Designing a nanobody against a Hydrogenophaga VapC family toxin

The target, a VapC toxin from a type II toxin-antitoxin system: MITHLLDTNIISYALRPQNQRLAHRLHAAMVDEYVGISVITRAEIRAGQCRMEAQDKRRGAIDQMLDALPTLVWTTQAADLYGEAHTLLMNKGQPIGSLDVQIAVHAMAENLVLVTHNTRHFERIPGLKLEDWMV

The starting nanobody: DVQLVESGGGLVQPGGSLRLSCAASGDISNAYIYGWYRQAPGKQRELVATIIGFIFTYYADSVKGRFTISRDNAKNTVYLQMNSLRPEDTAVYYCNADGGGLFEDDTDYWGQGTLVTVSS

Computed backbone of the complex, before any changes:
Amino acid sequence: MITHLLDTNIISYALRPQNQRLAHRLHAAMVDEYVGISVITRAEIRAGQCRMEAQDKRRGAIDQMLDALPTLVWTTQAADLYGEAHTLLMNKGQPIGSLDVQIAVHAMAENLVLVTHNTRHFERIPGLKLEDWMV
Amino acid sequence: DVQLVESGGGLVQPGGSLRLSCAASGDISNAYIYGWYRQAPGKQRELVATIIGFIFTYYADSVKGRFTISRDNAKNTVYLQMNSLRPEDTAVYYCNADGGGLFEDDTDYWGQGTLVTVSS
Repeated sequence: MITHLLDTNIISYALRPQNQRLAHRLHAAMVDEYVGISVITRAEIRAGQCRMEAQDKRRGAIDQMLDALPTLVWTTQAADLYGEAHTLLMNKGQPIGSLDVQIAVHAMAENLVLVTHNTRHFERIPGLKLEDWMV
Repeated sequence: DVQLVESGGGLVQPGGSLRLSCAASGDISNAYIYGWYRQAPGKQRELVATIIGFIFTYYADSVKGRFTISRDNAKNTVYLQMNSLRPEDTAVYYCNADGGGLFEDDTDYWGQGTLVTVSS
């Protein structure tokens, strides 16, 4: 059962050699099958892959990564929460990027914990459950 | 700069095994994307296997199930375990590392290559 939604930067940090503790935690979570990604995160990863040359050594390994991580579809409930969260943030003069808001409300709509190192940005959204696996 | 030194090549009979090593030195904090390429005489260089971080791998169809790429972070070394070798695997094998981030284009680092010959 998926309980945690990973953002793109946690995945990127887990791939770095200096973050072995994070890499082990991510791998264990994938084996235990409780982590997934938003379709928004999948779109970001695909956009990055599409900028690569056809013979780039990364392309096939990125395909394997996306096959190993369950992708959750974005819902109308997430869309309605987006309107509320976006408006709240704009009214407070504290905007965050549109894609980050979309990922945050996706986690809220599905009652998931968002795993991110950007906790300062995401803590501005009321009701969002956060974990930072870098600490 | 990252420096890559391959070793482990040699002559082996069909059906045999070899393990290639790629020792990385220099500023390895940016080098988490490694590939093994090979080039047979008269052919273009082709990608054989990729490893990103410690988890995500890719293999060309021609080697899938026979070759395994792995990484030992403590030794800064990437391996290619080659089993069930065939004469068509005969080539110079090159290690490659990307000096940039996952989605950034940057200068690749190449080793000098190690020769693998599969012959009766």

The site is mostly helical. The binder's CDR2 lies against target L15, H27, M30, A61 and M65, while CDR1 meets the target loop at R16 and P17. CDR3 reaches target I45 and G48 and sets acidic side chains beside target K57 and R58. Numbering is sequential along each chain, with no antibody scheme applied. All structures and binding effects here are computed, not measured.

1. The first round pairs Y34D in CDR1 with F103M in CDR3. Y34 only grazes target K57, while F103 rests against target I45, G48 and M52. The modelled interaction gets much weaker. D34 still makes little contact despite its complementary charge, and M103 loses target M52. Either lost ring could be responsible.

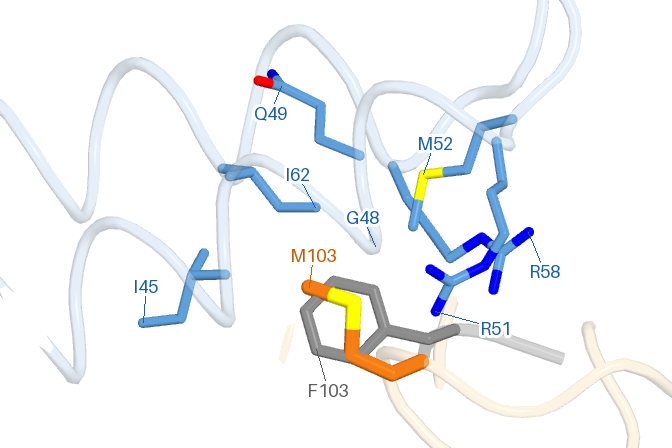
F103M beside target I45, G48 and M52, with the old side chain gray, the new one orange and target residues blue. Throughout, dashed lines are the polar contacts of just the one model drawn; the text counts only contacts that most of the models share.

2. Again from the start come Y58E in CDR2 and L102R in CDR3. Y58 covers target G60 and A61; L102 touches target I62 and hydrogen-bonds through its backbone to target R58. Predicted affinity is far lower. The variant has no reliable pose, so its contacts can't be read, but putting charges against nonpolar surface is a plausible cost.

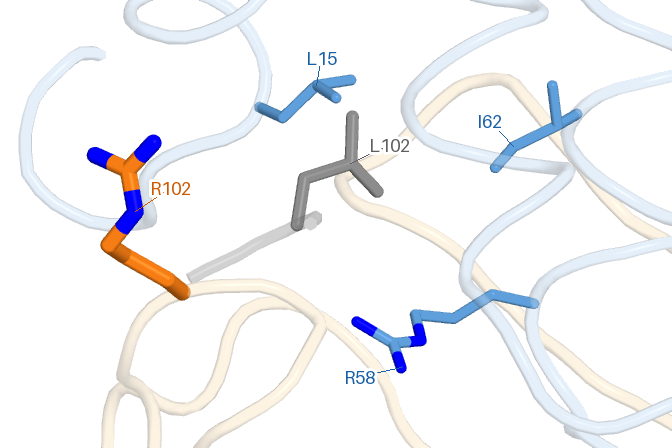
L102R laid onto the earlier pose, with target L15, R58 and I62.

3. I55V shortens a CDR2 side chain that leans on target H27. This is predicted to be very damaging. V55 still touches that histidine, while elsewhere binder N73 leaves target Q20 and binder E104 gains a salt bridge to target R16. Less nonpolar bulk may matter, though the contacts don't explain so large a drop.

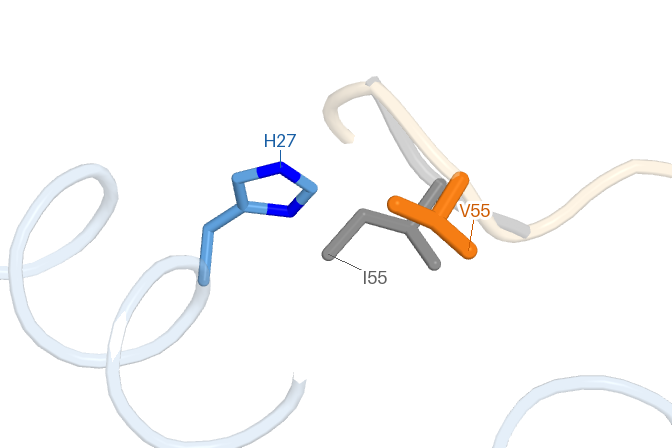
I55V beside target H27, with the old binder laid onto the new pose.

4. This round combines I28T in CDR1 with F56M in CDR2. I28 brushes target P17, and F56 sits on target L15, M30 and M65. Predicted affinity hardly moves, so the start remains the running best. T28 has no lasting contact, and M56 trades target M30 for A61 and I62. A flexible hydrophobic chain seems able to stand in for the ring.

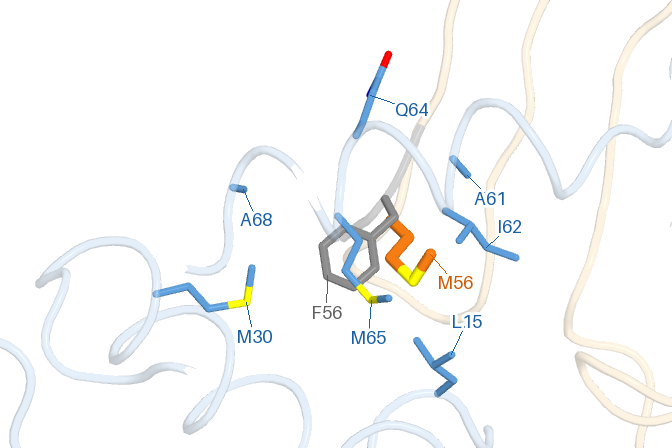
F56M among target L15, M30, A61, I62 and M65.

5. Next are Y32F in CDR1 and D98N in CDR3. Y32 lies along target L15, R16 and P17, and D98 forms a salt bridge with target K57. The modelled interaction gets weaker. F32 keeps the same neighbours, but neutral N98 scarcely reaches the lysine. The lost charge pair is a natural suspect, though the missing hydroxyl could also contribute.

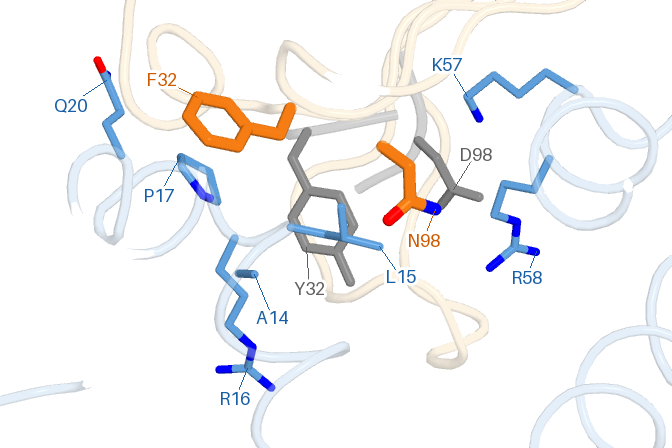
Y32F and D98N with target L15, R16, P17 and K57.

6. I52V trims a CDR2 residue that contacts target L15, R58 and A61. The replacement is predicted to be tolerated, without gain, and isn't kept. V52 makes only glancing contact, while binder framework residues Y37 and L47 gain hydrogen bonds to the target loop around Q55. These may offset the looser packing.

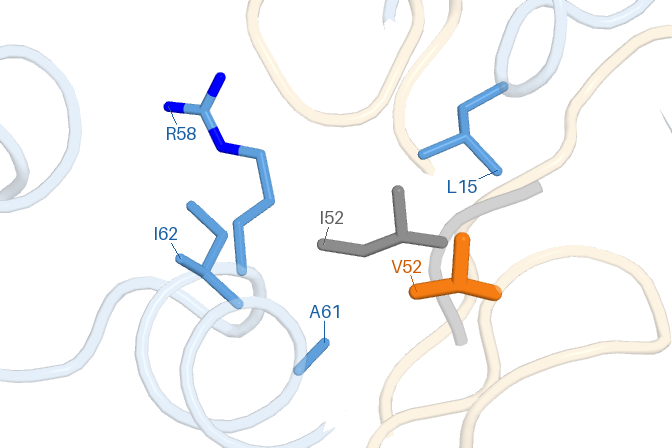
I52V with target L15, R58 and A61.

7. F103Q puts a polar amide in place of the CDR3 ring facing target I45, G48 and M52. Predicted affinity falls sharply. Q103 only skims target G48 and R51. Binder L102 also loses its backbone bond to target R58, and binder D108 its salt bridge to target K57. Hydrophobic packing here probably helps seat the rest of CDR3.

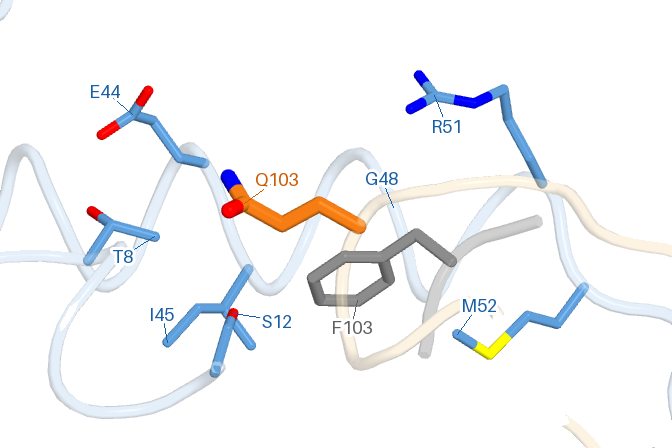
F103Q near target I45, G48, R51 and M52.

8. I55L in CDR2 comes with F103L in CDR3. I55 touches only target H27, and F103 meets target I45, G48 and M52. The modelled interaction gets stronger, making this the running best. L55 reaches target L15, A23 and L26 as well as H27, whereas L103 retains just target G48. Binder L102 adds target L15 and M65. The broader packing of L55 is an attractive explanation, but neither replacement is tested alone.

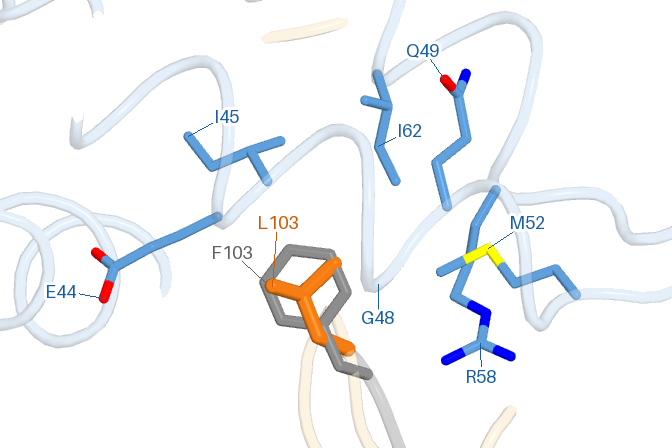
F103L with target I45, G48 and M52.

9. On that background, I33L changes a CDR1 residue lying against target K57 and R58, and L103S changes the CDR3 contact with target G48. The pair is predicted to be severely damaging. No trustworthy pose emerges. A penalty for polar serine would agree with the glutamine result, although I33L may share the blame.

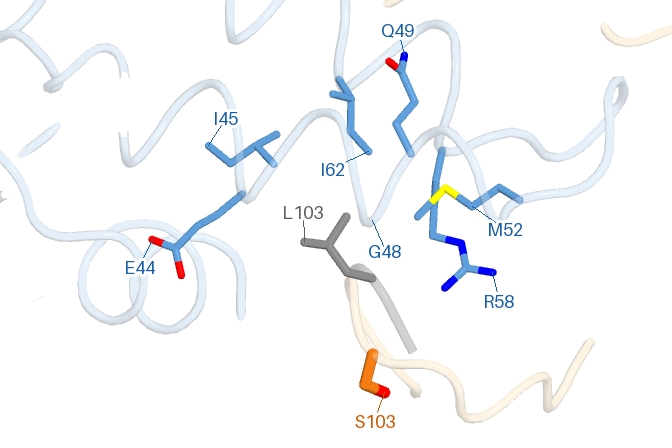
L103S with target I45, G48 and M52.

10. G101E adds an acidic side chain to CDR3, where glycine makes a backbone hydrogen bond to target R58. Predicted affinity is higher, and the replacement is carried forward. E101 forms a salt bridge with target R16. This new charge pair apparently outweighs the loss of the glycine's bond and of a salt bridge between binder D98 and target R58.

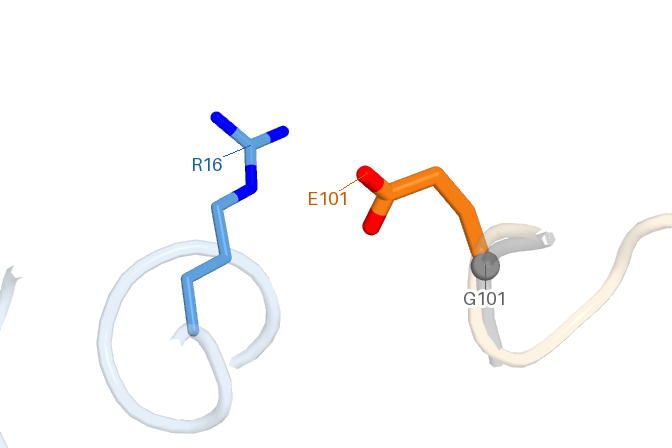
G101E beside target R16.

11. Y32F now appears alone, removing the hydroxyl from the CDR1 ring beside target L15, R16 and P17. The modelled interaction weakens. F32 touches the same residues, and binder F54 loses target A23. The local contacts don't reveal why the hydroxyl helps, but the result cautions against blaming round 5 wholly on D98N.

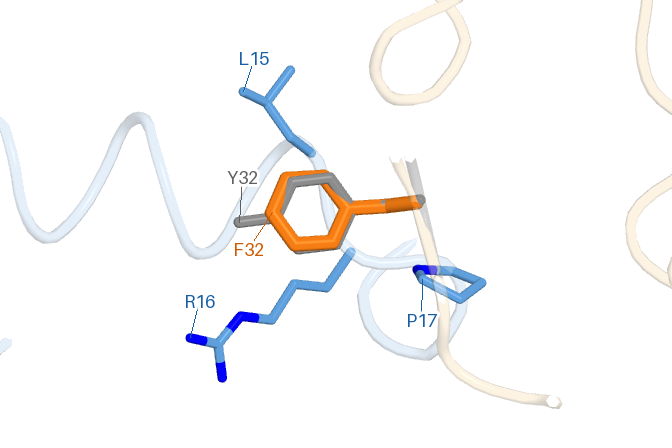
Y32F with target L15, R16 and P17.

12. L102M alters the CDR3 residue nestled against target L15, I62 and M65, its backbone bonded to target R58. Predicted affinity is essentially unchanged, so leucine stays. M102 preserves all those contacts, suggesting that either hydrophobic chain can fill the space.

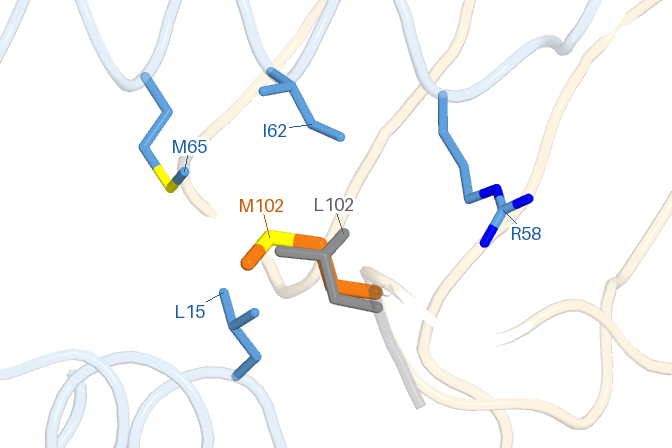
L102M among target L15, R58, I62 and M65.

13. This round joins S29F in CDR1 to I52L in CDR2. S29 lightly touches target P17, and I52 meets target L15, R58 and A61. Together they are predicted to be advantageous, and both enter the running best. F29 has no stable target contact, while L52 keeps target L15 and A61. Binder N30 takes over target P17 from binder Y32, and binder Y37 hydrogen-bonds to the backbone of target Q55 and K57. The benefit may come from a shift in seating, which can't be assigned to either replacement.

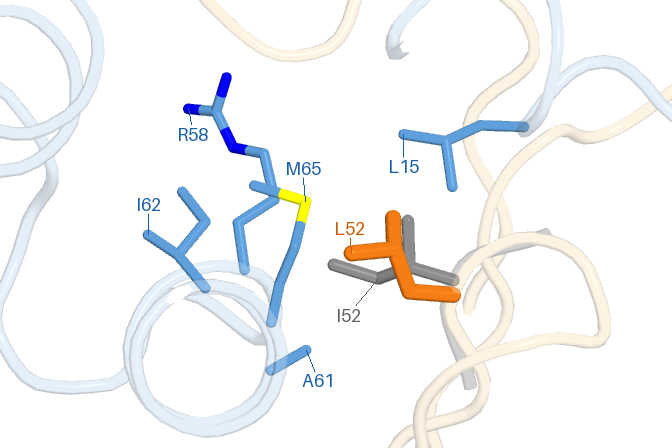
I52L with target L15, R58 and A61.

14. I33A removes most of a CDR1 side chain resting on target K57 and R58. The modelled interaction holds about level, and isoleucine is retained. A33 has only a faint contact with target K57, whose salt bridge switches from binder D108 to D98. Binder Y32 picks up target R58, so neighbours appear to compensate.

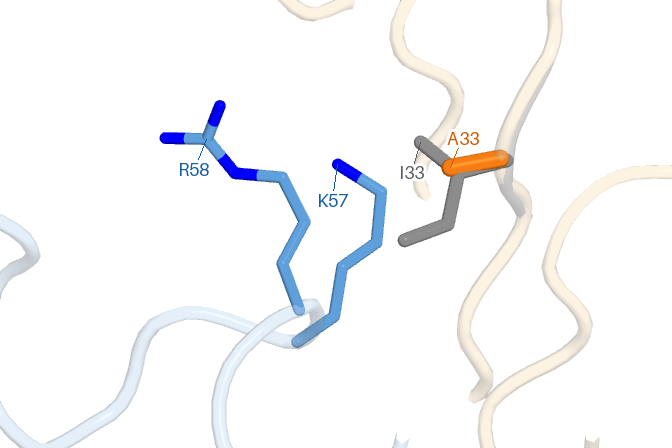
I33A beside target K57 and R58.

15. F54Y adds a hydroxyl to the CDR2 ring over target Q20, A23 and H24. The predicted effect is neutral, leaving the running best as it is. Y54 lies against target P17 and Q20 and hydrogen-bonds to the latter. That bond may simply balance the packing given up along the helix.

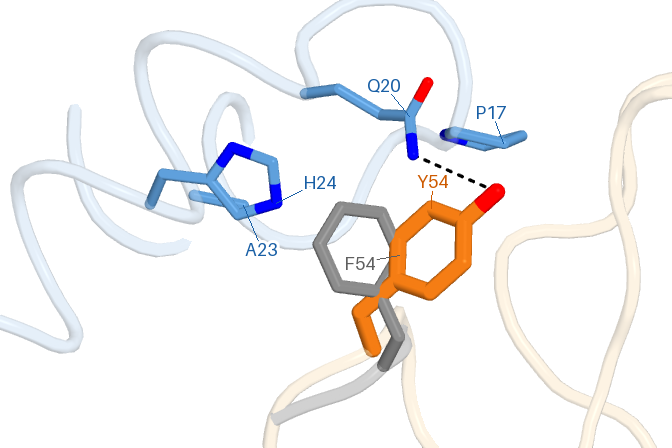
F54Y with target P17, Q20, A23 and H24.

16. L52Y and L55W bring aromatic rings into CDR2. L52 contacts target L15 and A61, and L55 contacts target L26 and H27. Predicted affinity is much lower. Y52 adds target R58 and I62, W55 exchanges target L26 for A23, and binder L102 loses its backbone bond to target R58. One or both rings probably crowd the interface, so touching more residues need not mean a better fit.

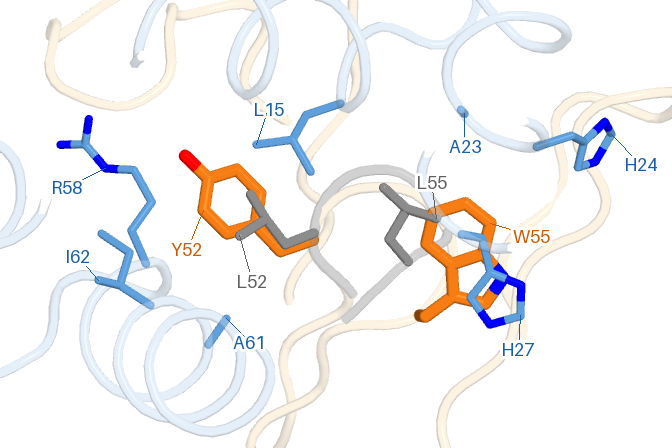
L52Y and L55W with target L15, A23, H27, R58, A61 and I62.

17. E104D shortens a CDR3 acid whose backbone hydrogen-bonds to target R58. It is predicted to be tolerated but brings no improvement and isn't adopted. D104 makes the same bond, which presumably depends little on side-chain length.

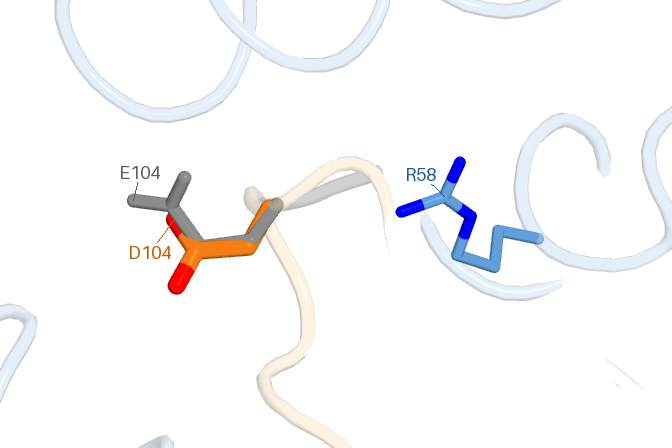
E104D beside target R58.

The overall best is the design from round 13, carrying S29F, I52L, I55L, G101E and F103L. Its interface is confidently modelled, and its predicted affinity is far higher than that of the start.

Its sequence: DVQLVESGGGLVQPGGSLRLSCAASGDIFNAYIYGWYRQAPGKQRELVATILGFLFTYYADSVKGRFTISRDNAKNTVYLQMNSLRPEDTAVYYCNADGGELLEDDTDYWGQGTLVTVSS

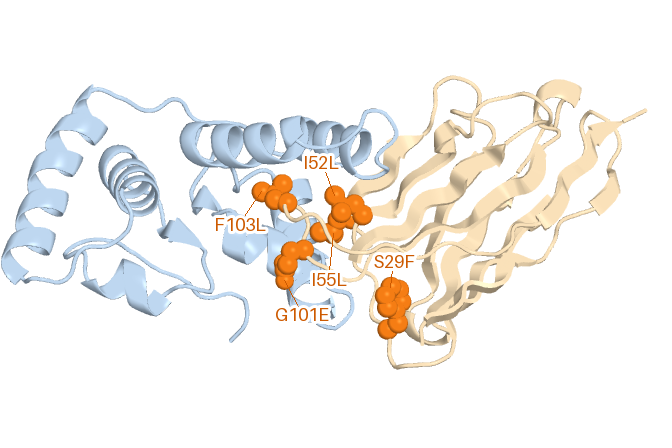
The whole final complex, with the target pale blue, the binder pale orange and side chains that differ from the start as orange spheres.

So what does this target want? The predictions favor medium-sized hydrophobic side chains against its helices: leucine at binder 52 for target L15 and A61, at binder 55 for target L26 and H27, and at binder 103 for target I45 and G48. Each arrives in a paired replacement, so their separate contributions are uncertain. Binder F56 and L102 complete the nonpolar patch around target L15, and methionine appears acceptable at either position. Binder 54 can be phenylalanine or tyrosine.

Around that packing, the predictions favor acids facing the target's basic residues, with binder E101, D105 and D108 meeting target R16, R58 and K57 respectively. Target K57 is also held by binder Y37, T50 and N96, and target R58 by the binder backbone at 102 and 104. Tyrosine is preferred to phenylalanine at binder 32.

The clearest things to avoid in the modelled binder are valine at 55 and a polar side chain at 103. With less certainty, because the evidence comes from pairs, the predictions also disfavor large aromatics at 52 and 55 and new charges at binder 34, 58 and 102.